Interviewer: A lysine sits one helical turn from a glutamate on our target, an iron dependent repressor from Eubacteriales, putting opposite charges side by side. The binder facing them is a nanobody, numbered sequentially along its chain.

The target sequence is: MANRIALTAANIRYLLALKTLEKEGAGTRSVDIASSLGLSKPSVHNMMNTFTEMGLVSKNAYGAAFLTELGNETANRYVRYYDSVEGLLKGSFPGAGDVGSATCYLLAEMPEASLEALCRRTEAGKAE

The starting nanobody is: QVQLQESGGGLVQPGGSLRLSCAASGRKLTFYDMSWFRQAPGKEREFVATASWLGGRTFYADSVQGRFTVSRDNAKNTVYLQMNSLKPEDTAVYYCAIEGWDGSPDKYAYWGQGTQVTVSS

The predicted pose of the binder on its target:
Amino acid sequence: MANRIALTAANIRYLLALKTLEKEGAGTRSVDIASSLGLSKPSVHNMMNTFTEMGLVSKNAYGAAFLTELGNETANRYVRYYDSVEGLLKGSFPGAGDVGSATCYLLAEMPEASLEALCRRTEAGKAE
Amino acid sequence: QVQLQESGGGLVQPGGSLRLSCAASGRKLTFYDMSWFRQAPGKEREFVATASWLGGRTFYADSVQGRFTVSRDNAKNTVYLQMNSLKPEDTAVYYCAIEGWDGSPDKYAYWGQGTQVTVSS
């Protein structure tokens, strides 16, 4: 009974970037994603196809991609996870390079239940 | 190709303040962590502060915690370092740096040319 979407570190990085680009309520075209991330158009195209197959993204008639309801729900969870794990890594290794990459690898490898538990502990510590 | 240009350094008395800027061209910095490092003569370059691309988080070296504030303005493609309560030991060349996003962190680290900060009576 696994309805979970298995996400690689690269998937997570792209999903978080796409969520950030969509804050203005418009879809995002592959060329804009490629430019914003410094990646090739074929790499972005392949990732967007992968997201479409996973049900995270859909495209309108103009080729702009939108996060689906599932895509938005997934992205919102992973924003929270990223924030918690990044905070731990940056706090433990200030000035280290590759923390963004390391964060995404940890998010990909840890069970989501563990990530949720971490976030709840972190959020409880910051509640007023 | 990314180019970084620091500015705002200068001579200031102990207890004074300075605000450094690092303007980037060639790429939007929205998805990049932006860091400040400093290097005093005869010493190794050391970490000062980071502004994370996601979530508005900031991180500081213990030696500057509470005195320095890093911030970013994505619309201007610029990161700032507000330095308050300056001490002679803050004297250094200050560099901004960004981290690449291709999964090979040190391969795409870009550095500015630096701006001198001197804290002296």
């Amino acid at each position: 009974m696994a309805n979970r979407i298995a996400l690689t570190a690269a998937n997570i990085r792209y999903l978080l970037a796409l969520k950030t680009l969509e804050k203005e309520g418009a879809g995002t075209r592959s060329v804009d994603i490629a430019s914003s991330l410094g990646l090739s158009k074929p790499s972005v195209h392949n990732m967007m196809n992968t997201f479409t197959e996973m049900g995270l993204v859909s495209k309108n008639a103009y080729g702009a991609a939108f996060l689906t309801e599932l895509g938005n729900e997934t992205a919102n969870r992973y924003v929270r996870y990223y924030d918690s794990v990044e905070g731990l890594l940056k706090g433990s290794f200030p000035g280290a390079g590759d923390v963004g990459s390391a964060t995404c690898y940890l998010l990909a490898e840890m069970p989501e239940a563990s990530l949720e538990a971490l976030c709840r502990r972190t959020e409880a510590g910051k509640a007023e | 190709q990314v180019q970084l240009q620091e500015s705002g350094g200068g001579l200031v008395q102990p207890g004074g303040s300075l605000r450094l800027s690092c303007a980037a061209s060639g790429r939007k910095l929205t998805f990049y962590d932006m860091s400040w490092f400093r290097q005093a003569p005869g010493k190794e370059r050391e970490f000062v502060a980071t502004a994370s691309w996601l979530g508005g988080r900031t991180f500081y070296a213990d030696s500057v915690q509470g005195r320095f504030t890093v911030s970013r303005d994505n619309a201007k493609n610029t990161v700032y370092l507000q330095m308050n309560s300056l001490k002679p030991e803050d004297t250094a060349v200050y560099y901004c740096a960004i981290e690449g996003w291709d999964g090979s962190p040190d391969k795409y680290a870009y550095w500015g040319q630096g701006t001198q900060v001197t804290v002296s009576s």

Designer: Every structure and binding outcome here is computed, and none is measured.

Interviewer: We begin with S52N/F59Y in CDR2. S52 hydrogen-bonds to target E86, and F59 rests against target E86, G87 and K90. What is the predicted net effect on binding?

Designer: A loss. The variant has no reliable pose, so there are no contacts to read. Both side chains grow and might crowd this helix, but I can't blame either alone.

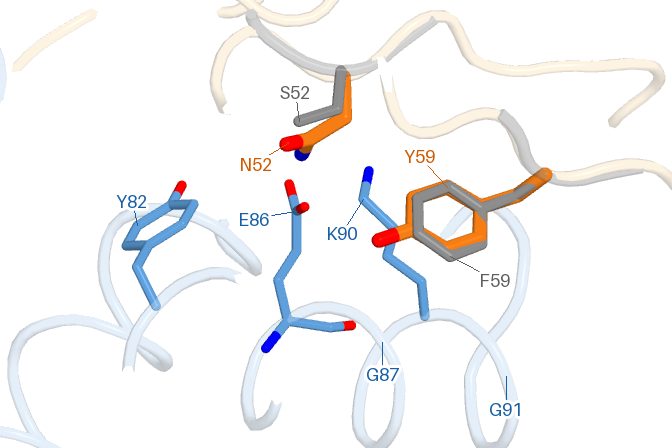
S52N/F59Y overlaid on the earlier pose near target E86, G87 and K90, with old side chains gray, new ones orange and target residues blue. Here and below, any dashes link polar atoms that lie close in one sampled model; the text goes by what most predictions agree on, which may be fewer bonds.

Interviewer: Next is S52G/R57K. Besides the serine's bond to target E86, this involves R57, which forms a salt bridge with target D83. Verdict?

Designer: Detrimental in the prediction, again without a trustworthy pose. Glycine has no hydroxyl, and lysine keeps the charge but lacks arginine's broad hydrogen-bonding head. Either could matter.

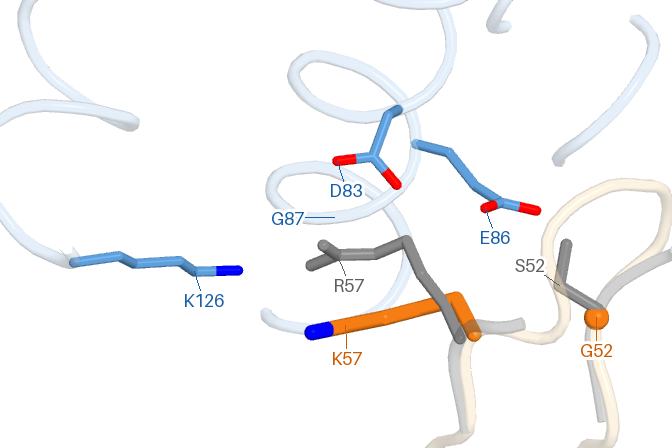
S52G/R57K overlaid on the earlier pose near target D83 and E86.

Interviewer: T50, also in CDR2, only grazes target K90. Would T50D hurt the binder's grip?

Designer: No, it is predicted to improve it greatly. D50 lies against K90 and forms a salt bridge with it. Giving that lysine an acidic partner in place of a neutral one probably explains the gain. T50D carries forward.

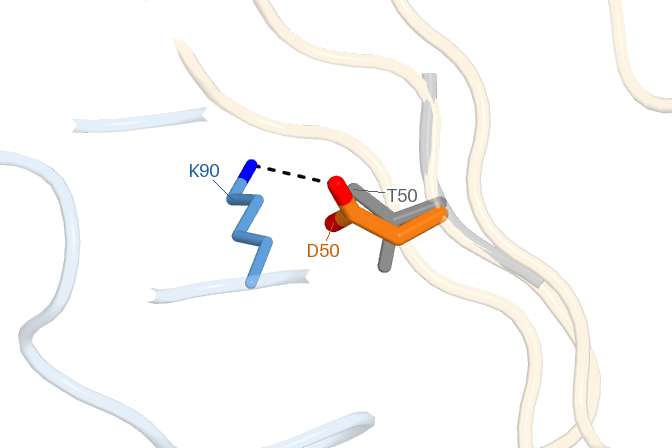
T50D beside target K90.

Interviewer: Now F31V/E99R. F31 in CDR1 covers target A17, T20, L21, S36 and L37. E99 in CDR3 touches target G97 and bonds to the backbone of D98, close to its negative charge. What is the net effect?

Designer: A predicted gain, and both mutations stay. V31 keeps T20, L21 and L37, while R99 only brushes target residues 96 to 98. The binder's R27 and Y32 pick up target S36, although W53 loses a hydrogen bond to target Y82. Relief of charge repulsion may help, as may the smaller hydrophobic side chain, but their shares are unknown.

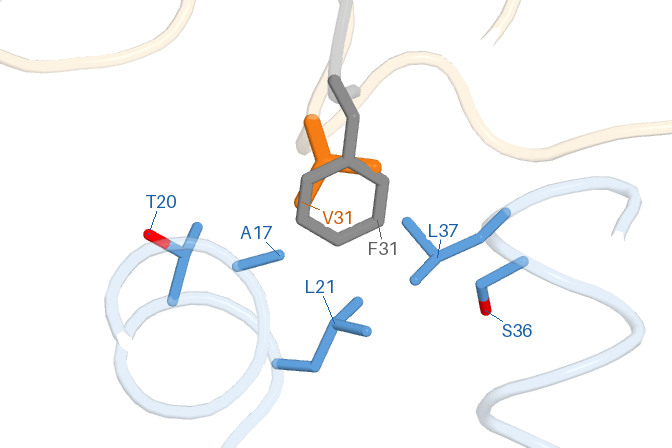
F31V among target A17, T20, L21, S36 and L37.

Interviewer: K28 in CDR1 makes faint contact with target S36. Your verdict on K28P?

Designer: Neutral, as modelled. Proline sits more closely against S36, but that small contact apparently adds little. We keep K28.

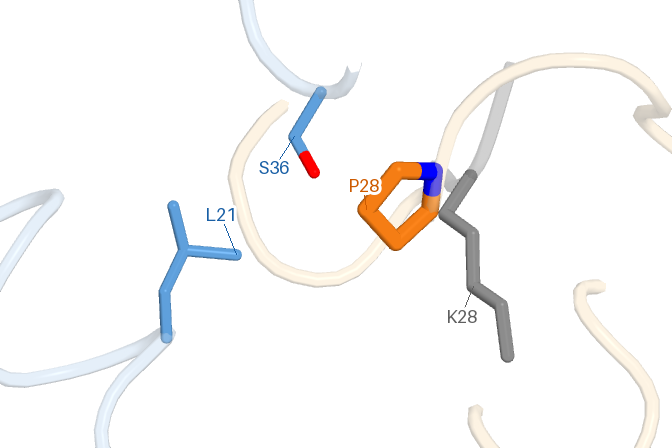
K28P near target L21 and S36.

Interviewer: Take W101D/P105R in CDR3. W101 spreads over target R13, Y14, A17, L37 and L39, and P105 touches target S101. Would this weaken the grip?

Designer: No, binding is expected to hold steady. D101 retains only L39, and R105 finds no lasting partner. Meanwhile the binder's K28 gains a backbone bond to target S36, and V31 gains one to target R13. These might compensate, though other contacts go too, so the result isn't well explained. Neither mutation is kept.

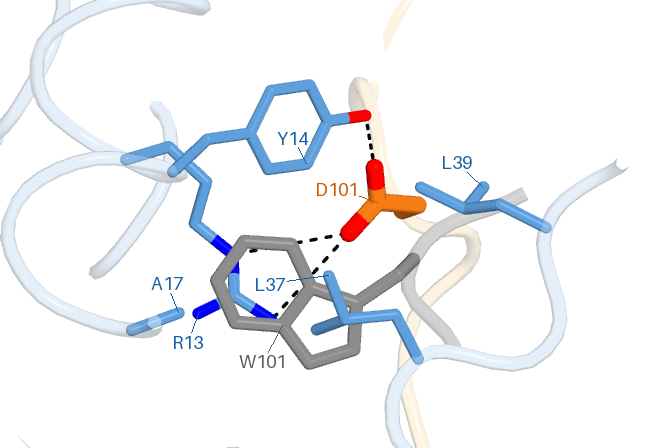
W101D near target R13, Y14, A17, L37 and L39.

Interviewer: In the best design so far, S52 bonds to both target E86 and K90, and D106 in CDR3 sits near the like charge of target D98. What is the net effect of S52F/D106E?

Designer: A large predicted loss, with no dependable pose. D106E is chemically mild, so I suspect the phenyl ring, which puts bulk between two charged residues and can hydrogen-bond to neither. The pair doesn't isolate it, though.

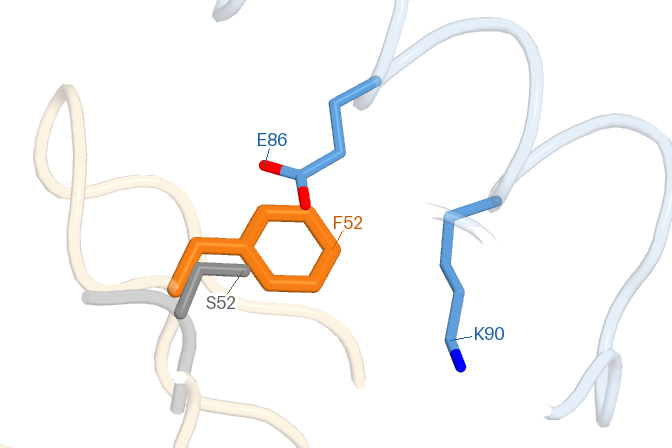
S52F beside target E86 and K90.

Interviewer: And the verdict on S52E/W101Y? That changes the same serine, along with the tryptophan lying across target R13 to L39.

Designer: Strongly detrimental in the model, and no convincing pose emerges. Glutamate could be repelled by target E86. Since position 101 accepted aspartate in another pairing, position 52 is the likelier cause.

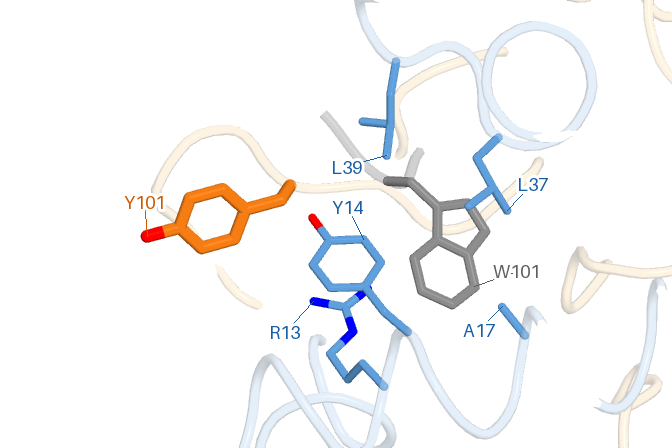
W101Y overlaid on the earlier pose near target R13, Y14, A17, L37 and L39.

Interviewer: Then comes L54V/R57D in CDR2. L54 nestles against target L16, V79 and Y82. R57 holds target D83 by a salt bridge and a backbone bond, and touches G87. Would this hurt?

Designer: Yes, predicted binding weakens sharply, and the pose is uncertain. Aspartate would face the acidic D83, and valine has less reach into the hydrophobic patch. Both could contribute.

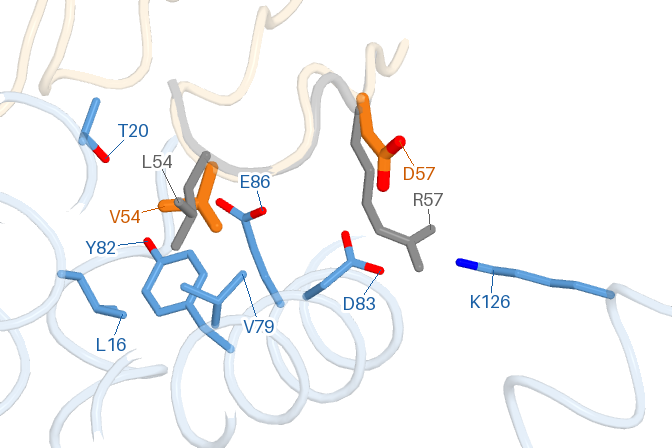
L54V/R57D near target L16, V79, Y82, D83 and E86.

Interviewer: What net effect does Y32W/R57E have? Y32 in CDR1 hydrogen-bonds to the backbone of target S36 and L37, and R57 is the partner of target D83.

Designer: A large computed loss, also lacking a reliable pose. Both variants with an acid at 57 fare badly, which fits repulsion from D83 and E86. Tryptophan's bulk at 32 may add to it.

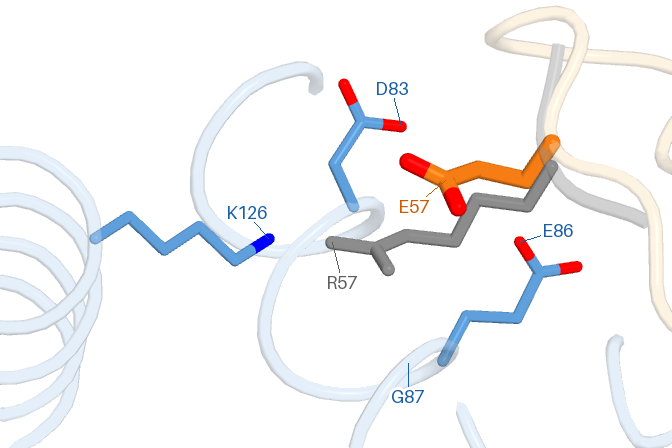
R57E near target D83, E86, G87 and K126.

Interviewer: Consider S52R/D106W, replacing the serine between target E86 and K90 and the aspartate near target D98. Verdict?

Designer: Strongly detrimental by prediction, despite attractive contacts. R52 bridges to target E86 and D98 and bonds to Y82, while W106 lies against target S101, A102 and Y105. However, the binder's D33 loses its salt bridge to target K90, and F47 leaves target P94. Arginine may disrupt the arrangement around K90. Every replacement for S52 has come in a losing pair, which suggests a small hydroxyl suits that spot.

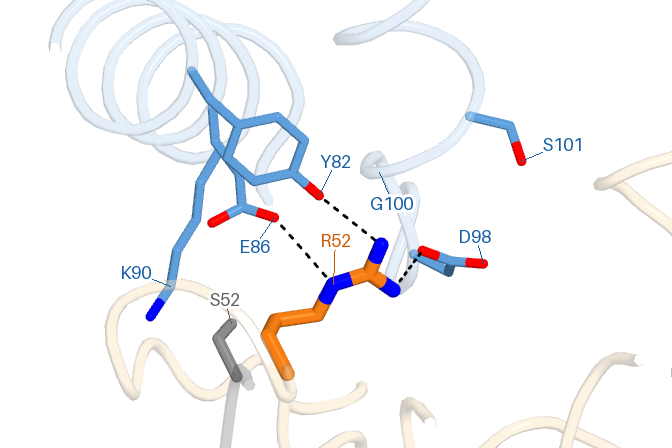
S52R near target Y82, E86, K90 and D98.

Interviewer: Would K28L/L54F hurt the grip? K28 skims target S36, and L54 meets target L16, V79 and Y82.

Designer: Yes, the model has it much weaker. L28 still only skims S36. F54 keeps V79 and Y82 but loses L16, and the binder's W101 loses target Y14. Since proline was tolerated at 28, I lean toward a poor fit for the rigid ring at 54.

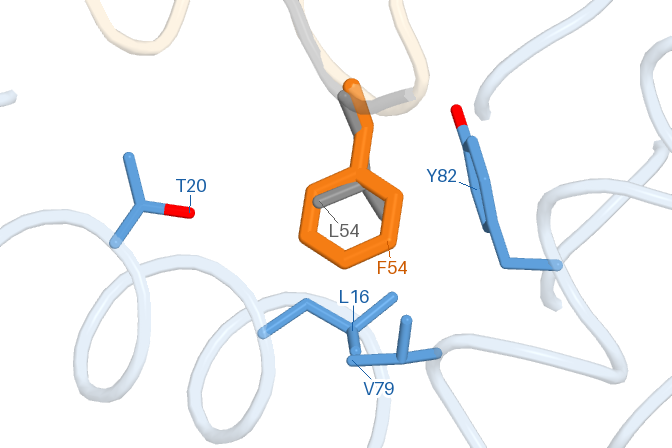
L54F near target L16, T20, V79 and Y82.

Interviewer: A109 in CDR3 has no stable contact with the target. What is the net effect of A109S?

Designer: None is predicted. Serine finds no partner either, presumably because the position is too far from the target. A109 stays.

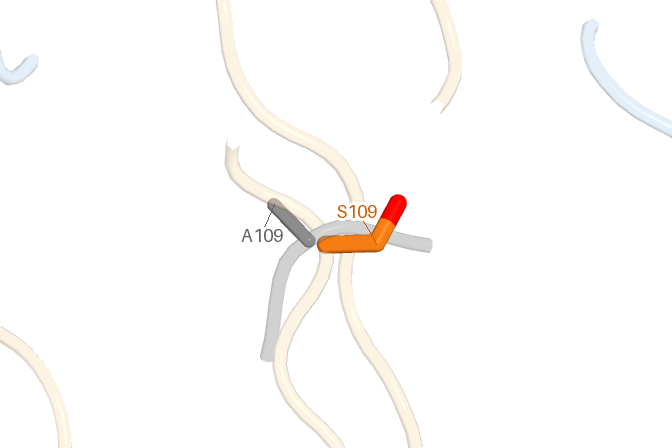
A109S, with no target residue close enough to be drawn.

Interviewer: Next is Y32G/F59D. Y32 bonds to the backbone of target S36 and L37, and F59 now rests on target G87, K90 and G91. Verdict?

Designer: Beneficial in the prediction, so both carry forward. The pose shifts. G32 has no steady contact, but D59 meets target P94 and G95 and hydrogen-bonds to the backbone of G95, A96 and G97. A carboxylate is well suited to a loop's exposed amide groups. The binder's K28 also gains target L21 and a salt bridge to target E24. This round alone can't divide the credit.

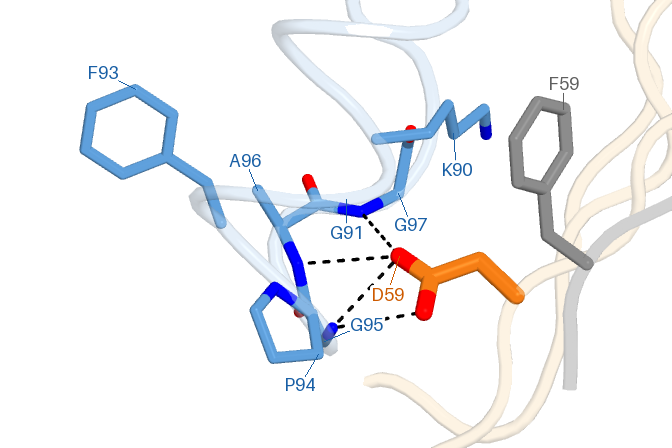
F59D near target K90 and the loop from F93 to G97.

Interviewer: D59F restores the phenylalanine in place of the aspartate holding that target loop. Would it hurt?

Designer: Yes, expected binding falls a long way. The pose moves, F59 returns to target G87 and K90, and the binder's K28 loses target L21 and S36. A phenyl ring cannot make those backbone hydrogen bonds, so this single change supports D59 as an anchor. We keep it.

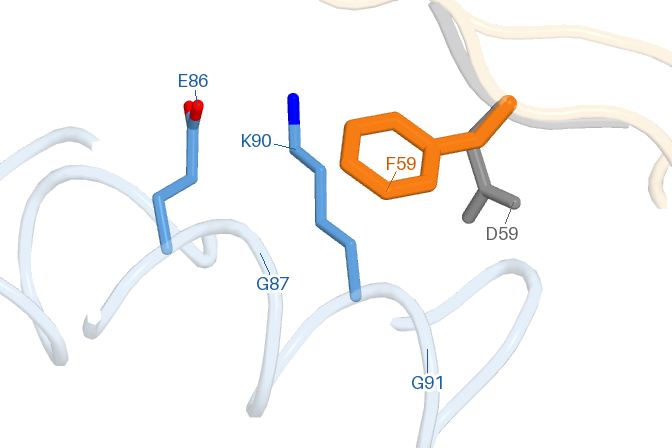
D59F near target E86, G87, K90 and G91, with the old binder overlaid on the new pose.

Interviewer: G32Y restores the tyrosine where glycine has no steady target contact. What is the net effect?

Designer: A predicted loss. Y32 regains its backbone bonds to target S36 and L37, but the binder's K28 loses L21, the E24 salt bridge and its backbone bond to S36. Glycine probably gives CDR1 the room or flexibility to make those contacts. G32 stays.

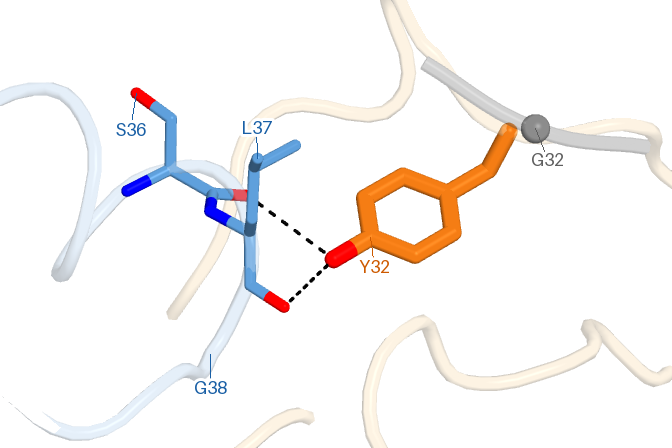
G32Y near target S36, L37 and G38.

Interviewer: Which design is best overall?

Designer: The one carrying F31V/Y32G/T50D/F59D/E99R. It is predicted to bind far better than the start, with a confidently modelled interface in which R99 now forms a salt bridge with target D98.

Its sequence is: QVQLQESGGGLVQPGGSLRLSCAASGRKLTVGDMSWFRQAPGKEREFVADASWLGGRTDYADSVQGRFTVSRDNAKNTVYLQMNSLKPEDTAVYYCAIRGWDGSPDKYAYWGQGTQVTVSS

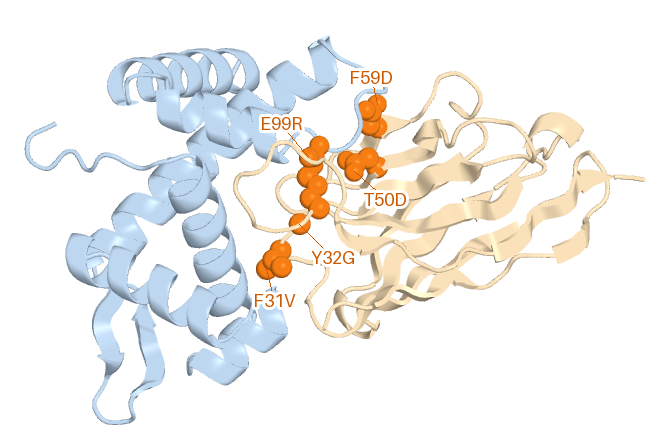
The final complex, with the target pale blue, the binder pale orange and side chains that differ from the start as orange spheres.

Interviewer: So what does this target want from a binder?

Designer: The predictions most clearly favor aspartate at binder position 50 for target K90, aspartate at 59 for the backbone of target G95 to G97, and glycine at 32, which seems to let K28 reach target E24.

Paired mutations give less certain support for serine at 52 beside target E86, arginine at 57 for target D83 and E86, and leucine at 54 against target L16 and Y82. The same goes for valine at 31 on the hydrophobic patch around target L21 and L37, and arginine at 99 by target D98. The binder's W53 and W101 cover more of the surface around target A17, though W101 was replaceable in one pairing.

The predictions argue against bulk or charge at 52, acids at 57, and aromatic rings at 32, 54 and 59. They also show that a residue can gain contacts while the design gets worse, so judge each mutation by what happens across the whole interface.